The target is an SMI1/KNR4 family protein, and this is its sequence: MSELEILESAPKDATHYFLVPNGSGEPYYVLEKEKKFYWFHGQDEITKPHILSWIKSIESLKEVKAESQEI
The binder is an 88-residue minibinder, and this is its starting sequence: PNFFDGPDKDGFTEEDRQAIISIVEEAVRKGLSDREFNRRIRRKLARIRRRLVKKVPKKDSKAYERIKNKALVWYLDAIALFEELKNQ

Predicted starting complex, target first:
Amino acid sequence: MSELEILESAPKDATHYFLVPNGSGEPYYVLEKEKKFYWFHGQDEITKPHILSWIKSIESLKEVKAESQEI
Amino acid sequence: PNFFDGPDKDGFTEEDRQAIISIVEEAVRKGLSDREFNRRIRRKLARIRRRLVKKVPKKDSKAYERIKNKALVWYLDAIALFEELKNQ
Repeated sequence: MSELEILESAPKDATHYFLVPNGSGEPYYVLEKEKKFYWFHGQDEITKPHILSWIKSIESLKEVKAESQEI
Repeated sequence: PNFFDGPDKDGFTEEDRQAIISIVEEAVRKGLSDREFNRRIRRKLARIRRRLVKKVPKKDSKAYERIKNKALVWYLDAIALFEELKNQ
């Protein structure tokens, strides 16, 4: 899934996402609150180190996208 | 251990855990591609999820969500374990 598709598919209040390494390419959306990460749907806290290591910021993705469009 | 854990109240069994571990270990031994490994793991977890959701009362949406989420976490654990074992 492209970066544009990840941004366009993001739920309104999602702050982060991850992609499964070597998986289907489908993003899983994440909410950061008070320096902790939660599954966006269901709101359970994400505590497993390997999953935490995959998490990326949606805001950082927007910054990369904006820079590409300026060039 | 951090893989394939969680409360037994959701109905996931030690047999389920061993079956998932066996699929990962076989995939490593046979050198399966990521695509074929994913197919096998997703199929097995879907069977486990379907078995468990049949036991859930119709109106208990929280139980459905717990089973779905635990199956997803076990899928992610399986991916991580497969990658770890391939690199040994």
All the structures and binding effects described here are computed, not measured, and could be wrong.

What happens to binding of the target when the binder carries phenylalanine 3 to asparagine, asparagine 69 to phenylalanine and aspartate 77 to asparagine? Binding is predicted to get much worse, so the start stays the best design so far. Phe3, in the binder's first loop, lies against the target's His50. Asp77, on the third helix, pairs its charge with the target's Lys48 and hydrogen-bonds to His50. Asn77 has no charge to offer that lysine, which may contribute. The new contacts can't be read reliably, and the three mutations aren't separated.

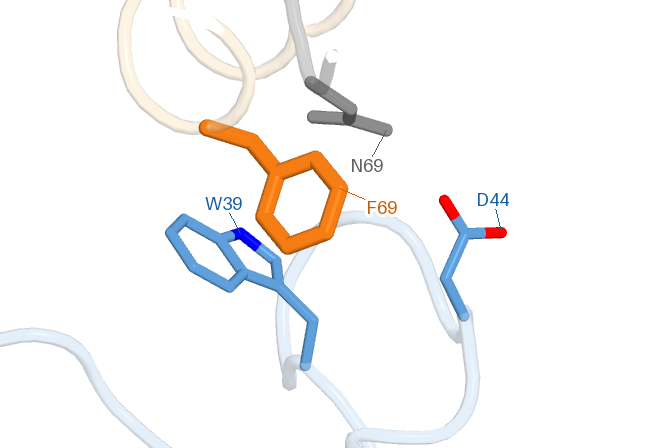
Close-up of asparagine 69 to phenylalanine, with the old side chain gray, the new one orange and the target's Trp39 and Asp44 blue. The close-ups each come from a single predicted structure, whose polar contacts are dashed; some don't hold up in repeat predictions, and the text doesn't count them.

What is the expected binding outcome of aspartate 5 to arginine, aspartate 34 to threonine and aspartate 77 to asparagine, again on the starting design? Probably diminished binding, and the mutations are dropped. Asp5, in the first loop, and Asp77 both form salt bridges with the target's Lys48, while Asp34, on the second helix, rests on its Asn22. Arg5 would bring positive charge towards a positive lysine, a likely handicap. No trustworthy placement emerges for the variant, so the blame can't be divided.

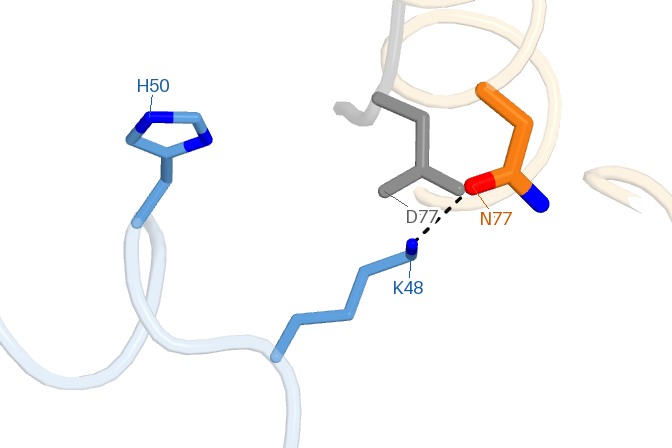
Close-up of aspartate 77 to asparagine, with the target's Lys48 and His50.

Are tyrosine 75 to methionine and aspartate 77 to glutamine, made together, something I'd regret ordering, binding-wise? Probably; binding is predicted to be far worse, and the start remains the best design so far. Both residues are on the third helix, where Tyr75 sits against the target's Val20 and Asp77 holds Lys48 and His50. Glutamine is polar but uncharged, so the salt bridge to Lys48 can't form, which may be part of the trouble. The modelled pose is too uncertain to say what Met75 does.

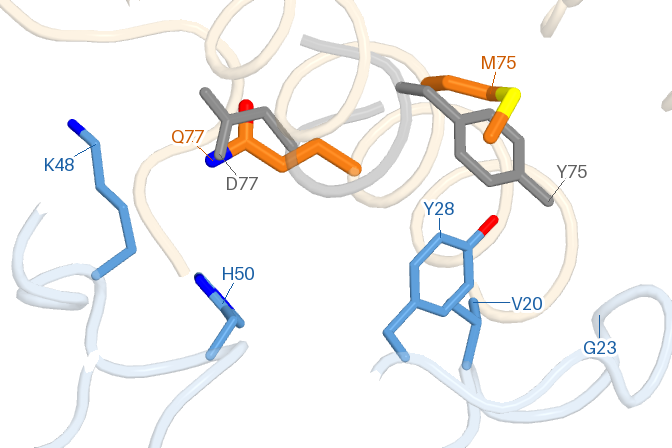
Close-up of tyrosine 75 to methionine and aspartate 77 to glutamine, with the target's Val20, Gly23, Tyr28, Lys48 and His50.

I'm sorry to bother you, but could you say whether glutamate 65 to tyrosine is a favourable change for binding the target? Yes, very favourable by the prediction, and Tyr65 is carried forward. Glu65, on the third helix, has no steady partner on the target. Tyr65 lies against the target's His41 and Gly42, probably because its aromatic ring offers a broad surface where glutamate offers a charge. Nearby, the binder's Asn69 gains packing on Trp39 and a hydrogen bond to the backbone of His41, and its Arg42 gains one to Tyr28.

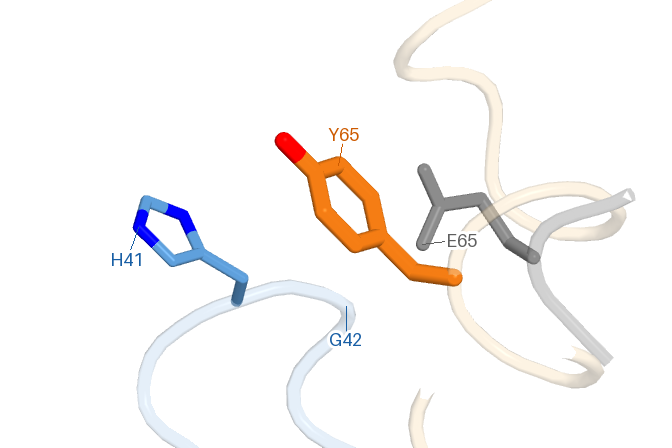
Close-up of glutamate 65 to tyrosine, with the target's His41 and Gly42.

Is the binding of the binder to the target lower or higher after tyrosine 65 to asparagine and isoleucine 79 to valine? Much lower, according to the prediction, so Tyr65 and Ile79 stay. Val79, on the third helix, still touches the target's Val20, as Ile79 does. Asn65 finds no steady partner, and the binder's Asn69 loses its hydrogen bonds to His41 and Asp44. The smaller, ringless side chain at 65 looks like the likelier problem, though this step doesn't test it alone.

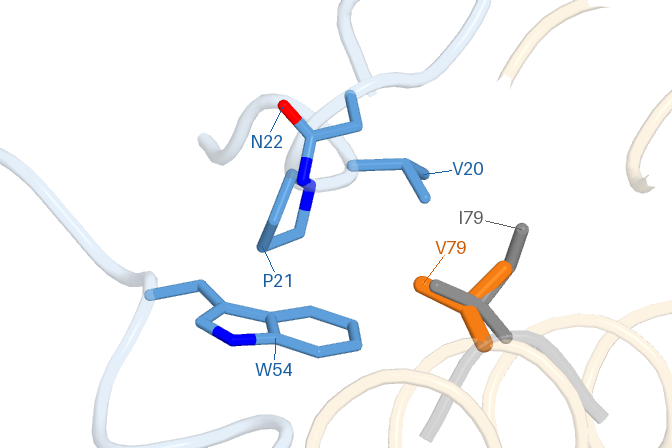
Close-up of isoleucine 79 to valine, with the target's Val20, Pro21, Asn22 and Trp54.

What happens to binding when the best design so far takes on a single mutation, asparagine 69 to glutamate? Binding is expected to deteriorate badly, and Asn69 is kept. On paper Glu69 is busy: it stays against the target's Trp39 and makes hydrogen bonds to His41 and to the backbone of Gly42. But the pose differs, and the bond that Asn69 makes to Asp44 is gone. A negative side chain near the target's negative Asp44 is a plausible cause.

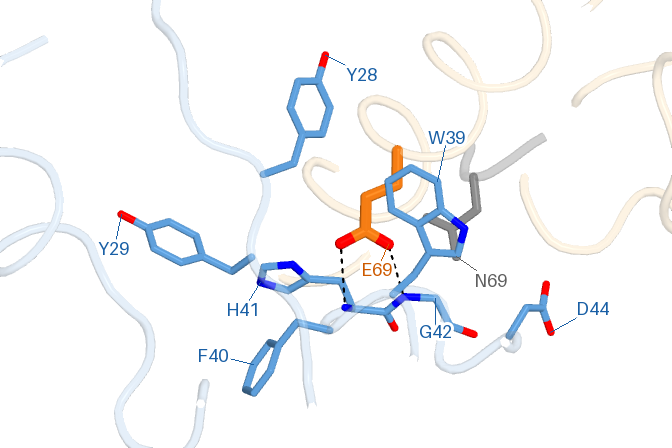
Close-up of asparagine 69 to glutamate, with the target's Tyr28, Tyr29, Trp39, Phe40, His41, Gly42 and Asp44.

What is the expected binding outcome of phenylalanine 3 to tyrosine with valine 73 to threonine? Probably improved binding, and both mutations join the best design so far. Tyr3 keeps an aromatic ring and now sits firmly on the target's His50, which Phe3 only grazes in this design. Thr73, on the third helix, still touches Lys48 but gives up Val73's contacts with Trp39 and Ile51. The firmer contact at position 3 may be what helps, but the two weren't tried apart.

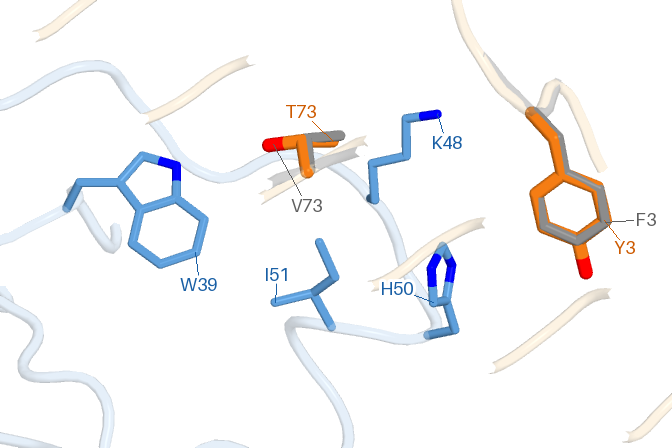
Close-up of phenylalanine 3 to tyrosine and valine 73 to threonine, with the target's Trp39, Lys48, His50 and Ile51.

Is asparagine 38 to glutamine something I'd regret ordering, binding-wise? Not really; predicted binding is about the same, so the best design so far keeps Asn38. On the second helix, Asn38 hydrogen-bonds to the backbone of the target's Asn22, and Gln38 does so to that of Pro21 instead. Both side chains carry an amide, which probably explains the tolerance. Other contacts come and go, including the loss of the salt bridge between the binder's Arg42 and the target's Glu26.

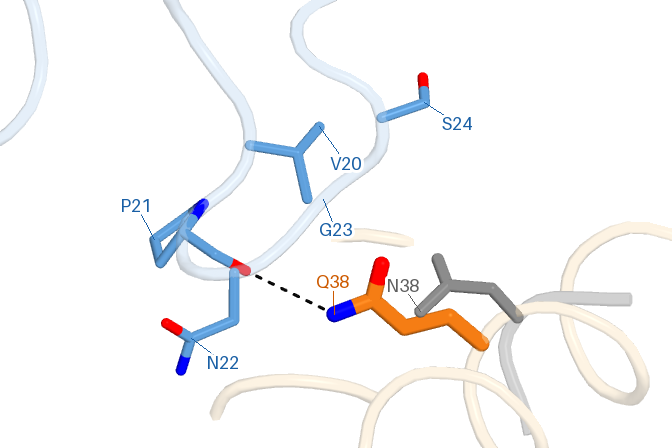
Close-up of asparagine 38 to glutamine, with the target's Val20, Pro21, Asn22, Gly23 and Ser24.

Could you say whether asparagine 2 to aspartate, lysine 62 to tyrosine and leucine 76 to isoleucine make a favourable set for binding the target? No, very unfavourable as modelled, and all three are dropped. Asp2 keeps the backbone hydrogen bond to the target's Lys48, and Tyr62 only brushes Gly42 and Asp44. Leu76, on the third helix, fills a greasy patch of Phe18, Val20, Trp39, Ile51 and Trp54; Ile76 loses Trp39. Isoleucine is just as greasy but differently shaped, so fit may matter here, though the step doesn't isolate it.

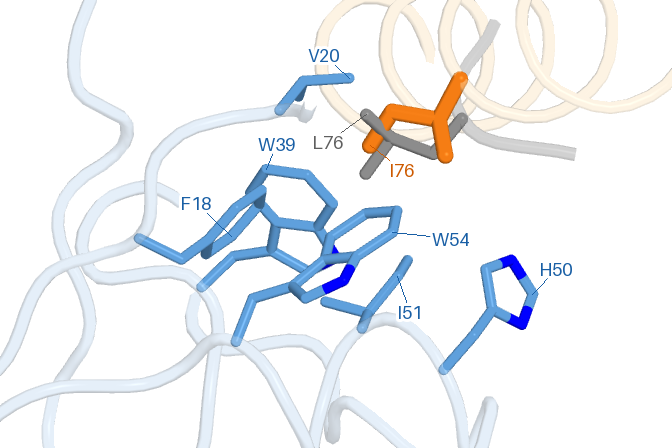
Close-up of leucine 76 to isoleucine, with the target's Phe18, Val20, Trp39, His50, Ile51 and Trp54.

Is binding lower or higher after asparagine 69 to valine, tyrosine 75 to leucine and leucine 76 to tyrosine? Much lower, the prediction says, and the best design so far is unchanged. Val69 still touches the target's Trp39 but, having no polar group, can't hydrogen-bond to His41 or Asp44. Leu75 loses Val20, and Tyr76 gives up Val20, Trp39 and Trp54. The pose shifts too, and the binder's Asn2 and Asp5 both let go of Lys48. Which mutation starts this is unknown.

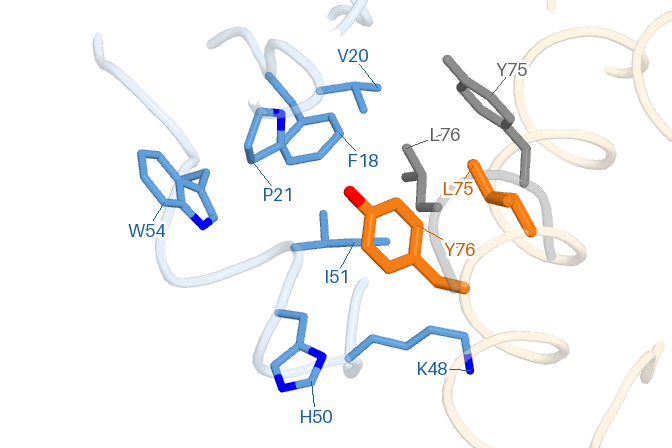
Close-up of tyrosine 75 to leucine and leucine 76 to tyrosine, with the target's Phe18, Val20, Pro21, Lys48, His50, Ile51 and Trp54.

What happens to binding when arginine 42 becomes phenylalanine, lysine 62 arginine and tyrosine 65 phenylalanine? Binding is predicted to fall sharply, so none is kept. Arg42, on the second helix, forms a salt bridge with the target's Glu26 and a hydrogen bond to Tyr28; Phe42, uncharged, makes neither. Phe65 still rests on His41 but leaves Gly42, while position 62 has no steady contact either way. Losing the charge at 42 is a reasonable suspect, not a proven one.

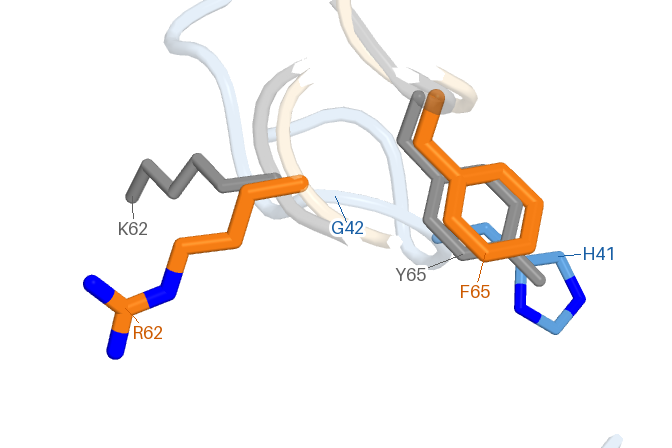
Close-up of lysine 62 to arginine and tyrosine 65 to phenylalanine, with the target's His41 and Gly42.

What is the expected outcome of tyrosine 65 to arginine, made alone? Probably much weaker binding, and Tyr65 stays in the best design so far. This time nothing else changes, so the predicted loss belongs to this position. Arginine is long and charged but has no aromatic ring to lay against the target's His41 and Gly42, which probably matters. Its own contacts can't be modelled with confidence.

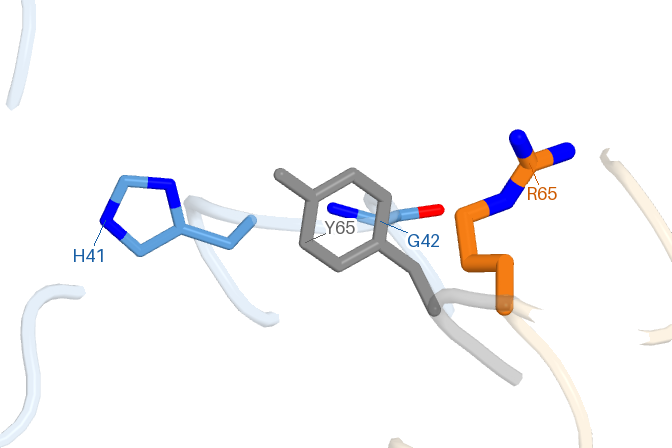
Close-up of tyrosine 65 to arginine, with the target's His41 and Gly42.

Would I regret ordering arginine 42 to isoleucine, leucine 76 to phenylalanine and isoleucine 79 to alanine? Probably; predicted binding is far worse, and the set is discarded. Ile42 can't replace the charged contact with the target's Glu26. Phe76 keeps Phe18, Ile51 and Trp54 but loses Val20 and Trp39, and Ala79 is too small to keep Ile79's hold on Val20. Each loss could contribute, and their shares are unknown.

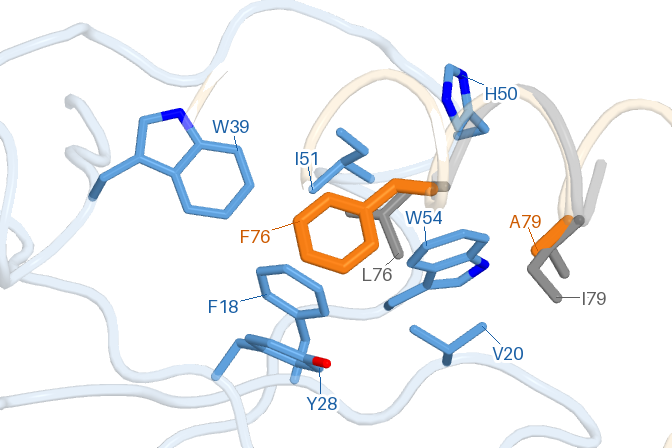
Close-up of leucine 76 to phenylalanine and isoleucine 79 to alanine, with the target's Phe18, Val20, Tyr28, Trp39, His50, Ile51 and Trp54.

Are arginine 35 to lysine, asparagine 38 to glutamine and alanine 63 to lysine favourable together? No, strongly unfavourable in the prediction, and the best design so far stands. Positions 35 and 63 have no steady contact with the target before or after, and Gln38 alone was roughly neutral. Even so, the binder's Asp34 and Glu83 lose their contacts with Asn22, and Arg42 loses Glu26. The contacts don't explain why.

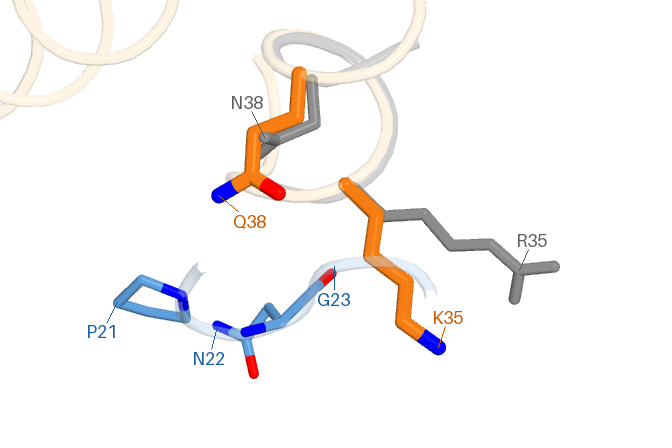
Close-up of arginine 35 to lysine and asparagine 38 to glutamine, with the old binder laid onto the new pose and the target's Pro21, Asn22 and Gly23.

Is binding lower or higher after asparagine 38 to glutamine, tyrosine 75 to arginine and leucine 76 to methionine? Higher, by the prediction, and all three are carried forward. Arg75 trades Tyr75's packing on the target's Val20 for a hydrogen bond to Tyr28. Met76, still greasy and flexible, keeps most of the patch and adds Tyr28 while losing Trp39. Gln38 makes only light contact. The binder's Lys62 and Thr73 also gain hydrogen bonds, to the backbone of Gly42 and to Trp39. The gain belongs to the set, not to any one member.

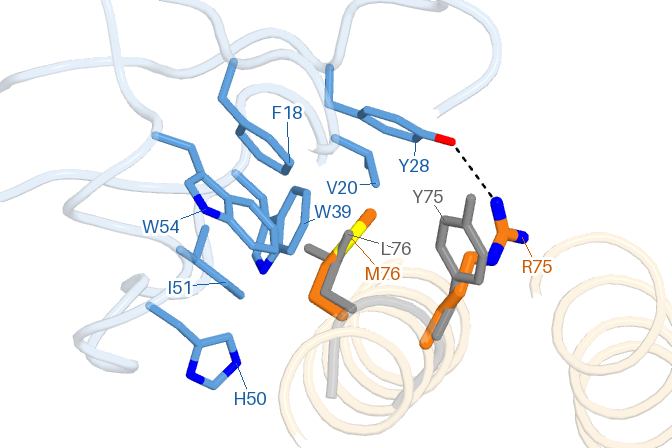
Close-up of tyrosine 75 to arginine and leucine 76 to methionine, with the target's Phe18, Val20, Tyr28, Trp39, His50, Ile51 and Trp54.

What happens to binding when phenylalanine 4 becomes tyrosine? Binding probably deteriorates a great deal, so Phe4 stays. Phe4, in the first loop, only grazes the target's Lys48, yet with Tyr4 its neighbours Asn2, Tyr3 and Asp5 all lose their contacts with Lys48 and His50. The added hydroxyl makes the side chain more polar, which may unsettle the loop, but the contacts don't show how.

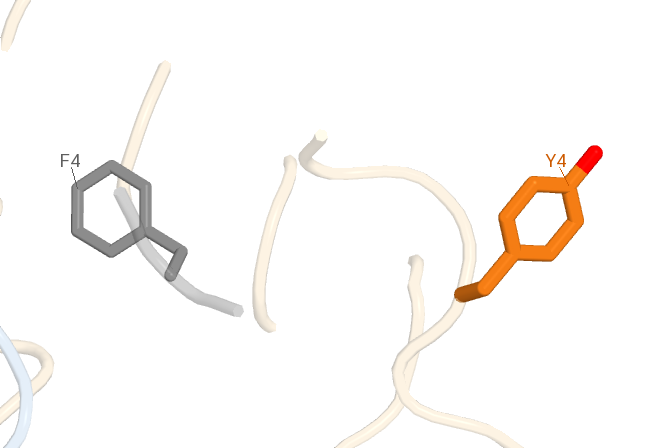
Close-up of phenylalanine 4 to tyrosine, with the old binder laid onto the new pose and no target residue near enough to be drawn.

What is the expected binding outcome of tyrosine 65 to threonine and methionine 76 to glutamine? Probably much diminished binding, and both are dropped. Thr65 has no ring for the target's His41 and Gly42, and Gln76 puts a polar group where Met76 meets Phe18, Val20, Ile51 and Trp54. Either could hurt. The predicted placement is too unsure to apportion the loss.

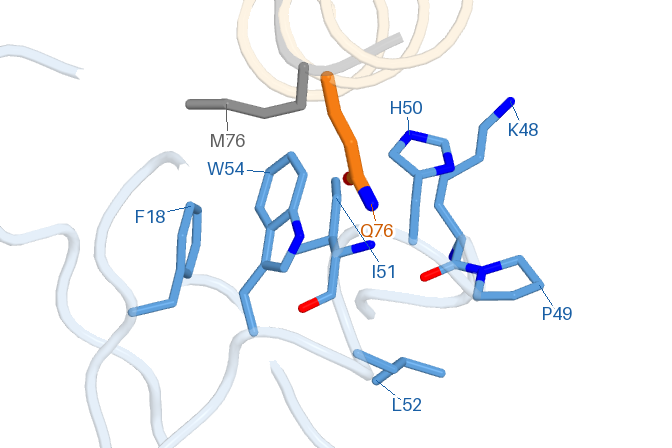
Close-up of methionine 76 to glutamine, with the variant laid onto the earlier design's pose and the target's Phe18, Lys48, Pro49, His50, Ile51, Leu52 and Trp54.

Are aspartate 34 to histidine, glutamine 38 to leucine and isoleucine 79 to glutamine something I'd regret ordering? Probably; binding is predicted to be far worse, and none is kept. His34 still rests on the target's Asn22 but loses Asp34's hydrogen bond to it. Leu38 barely reaches Asn22, and Gln79, polar where Ile79 is greasy, only skims Val20 and Pro21. The binder's Tyr3 also comes off His50. The separate effects remain unknown.

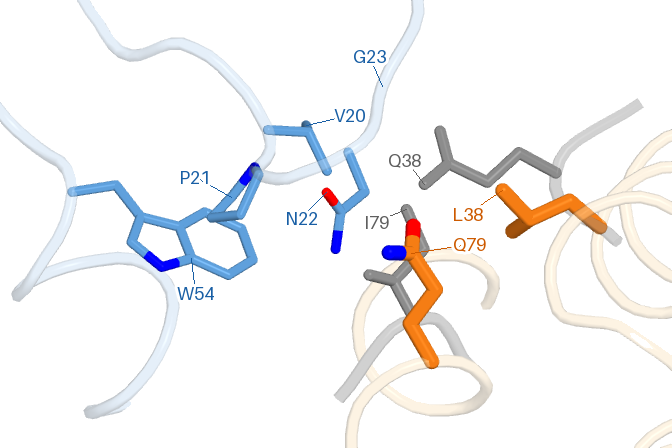
Close-up of glutamine 38 to leucine and isoleucine 79 to glutamine, with the target's Val20, Pro21, Asn22, Gly23 and Trp54.

The best design overall is therefore the one that took on Gln38, Arg75 and Met76, on top of Tyr65, Tyr3 and Thr73. Its binding is predicted to be far better than the start's, and this is its sequence: PNYFDGPDKDGFTEEDRQAIISIVEEAVRKGLSDREFQRRIRRKLARIRRRLVKKVPKKDSKAYYRIKNKALTWRMDAIALFEELKNQ

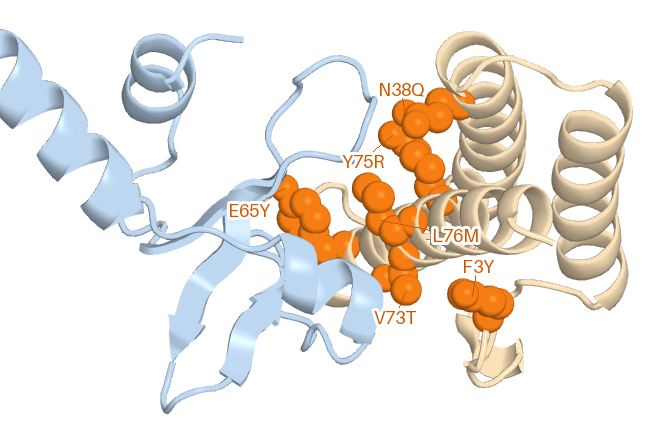
The whole final complex, with the target pale blue, the binder pale orange and the side chains that differ from the start shown as orange spheres.

So what does this target want from a binder? The clearest predicted preference is for tyrosine at 65, against the target's His41 and Gly42: it helps greatly when it arrives alone, and arginine alone there costs a great deal. Asparagine at 69, beside Trp39, His41 and Asp44, is also favored, and an acid there is best avoided. Phe4 is worth leaving alone, even though it hardly touches the target.

Other preferences rest on mutations made in groups, so they are softer. At 76, the predictions favor a flexible, greasy side chain, leucine or methionine, against Phe18, Val20, Ile51 and Trp54; isoleucine, phenylalanine, tyrosine and glutamine all appear in losing sets. Position 79 seems to want a greasy side chain large enough to reach Val20. Aspartates at 5 and 77 suit the positive Lys48, and arginine at 42 suits the negative Glu26, so removing or reversing those charges looks risky. An aromatic ring at 3 suits His50, and aspartate at 34 suits Asn22. Threonine at 73 and arginine at 75 came in with winning sets, but their own worth is untested. Position 38 accepts asparagine or glutamine about equally.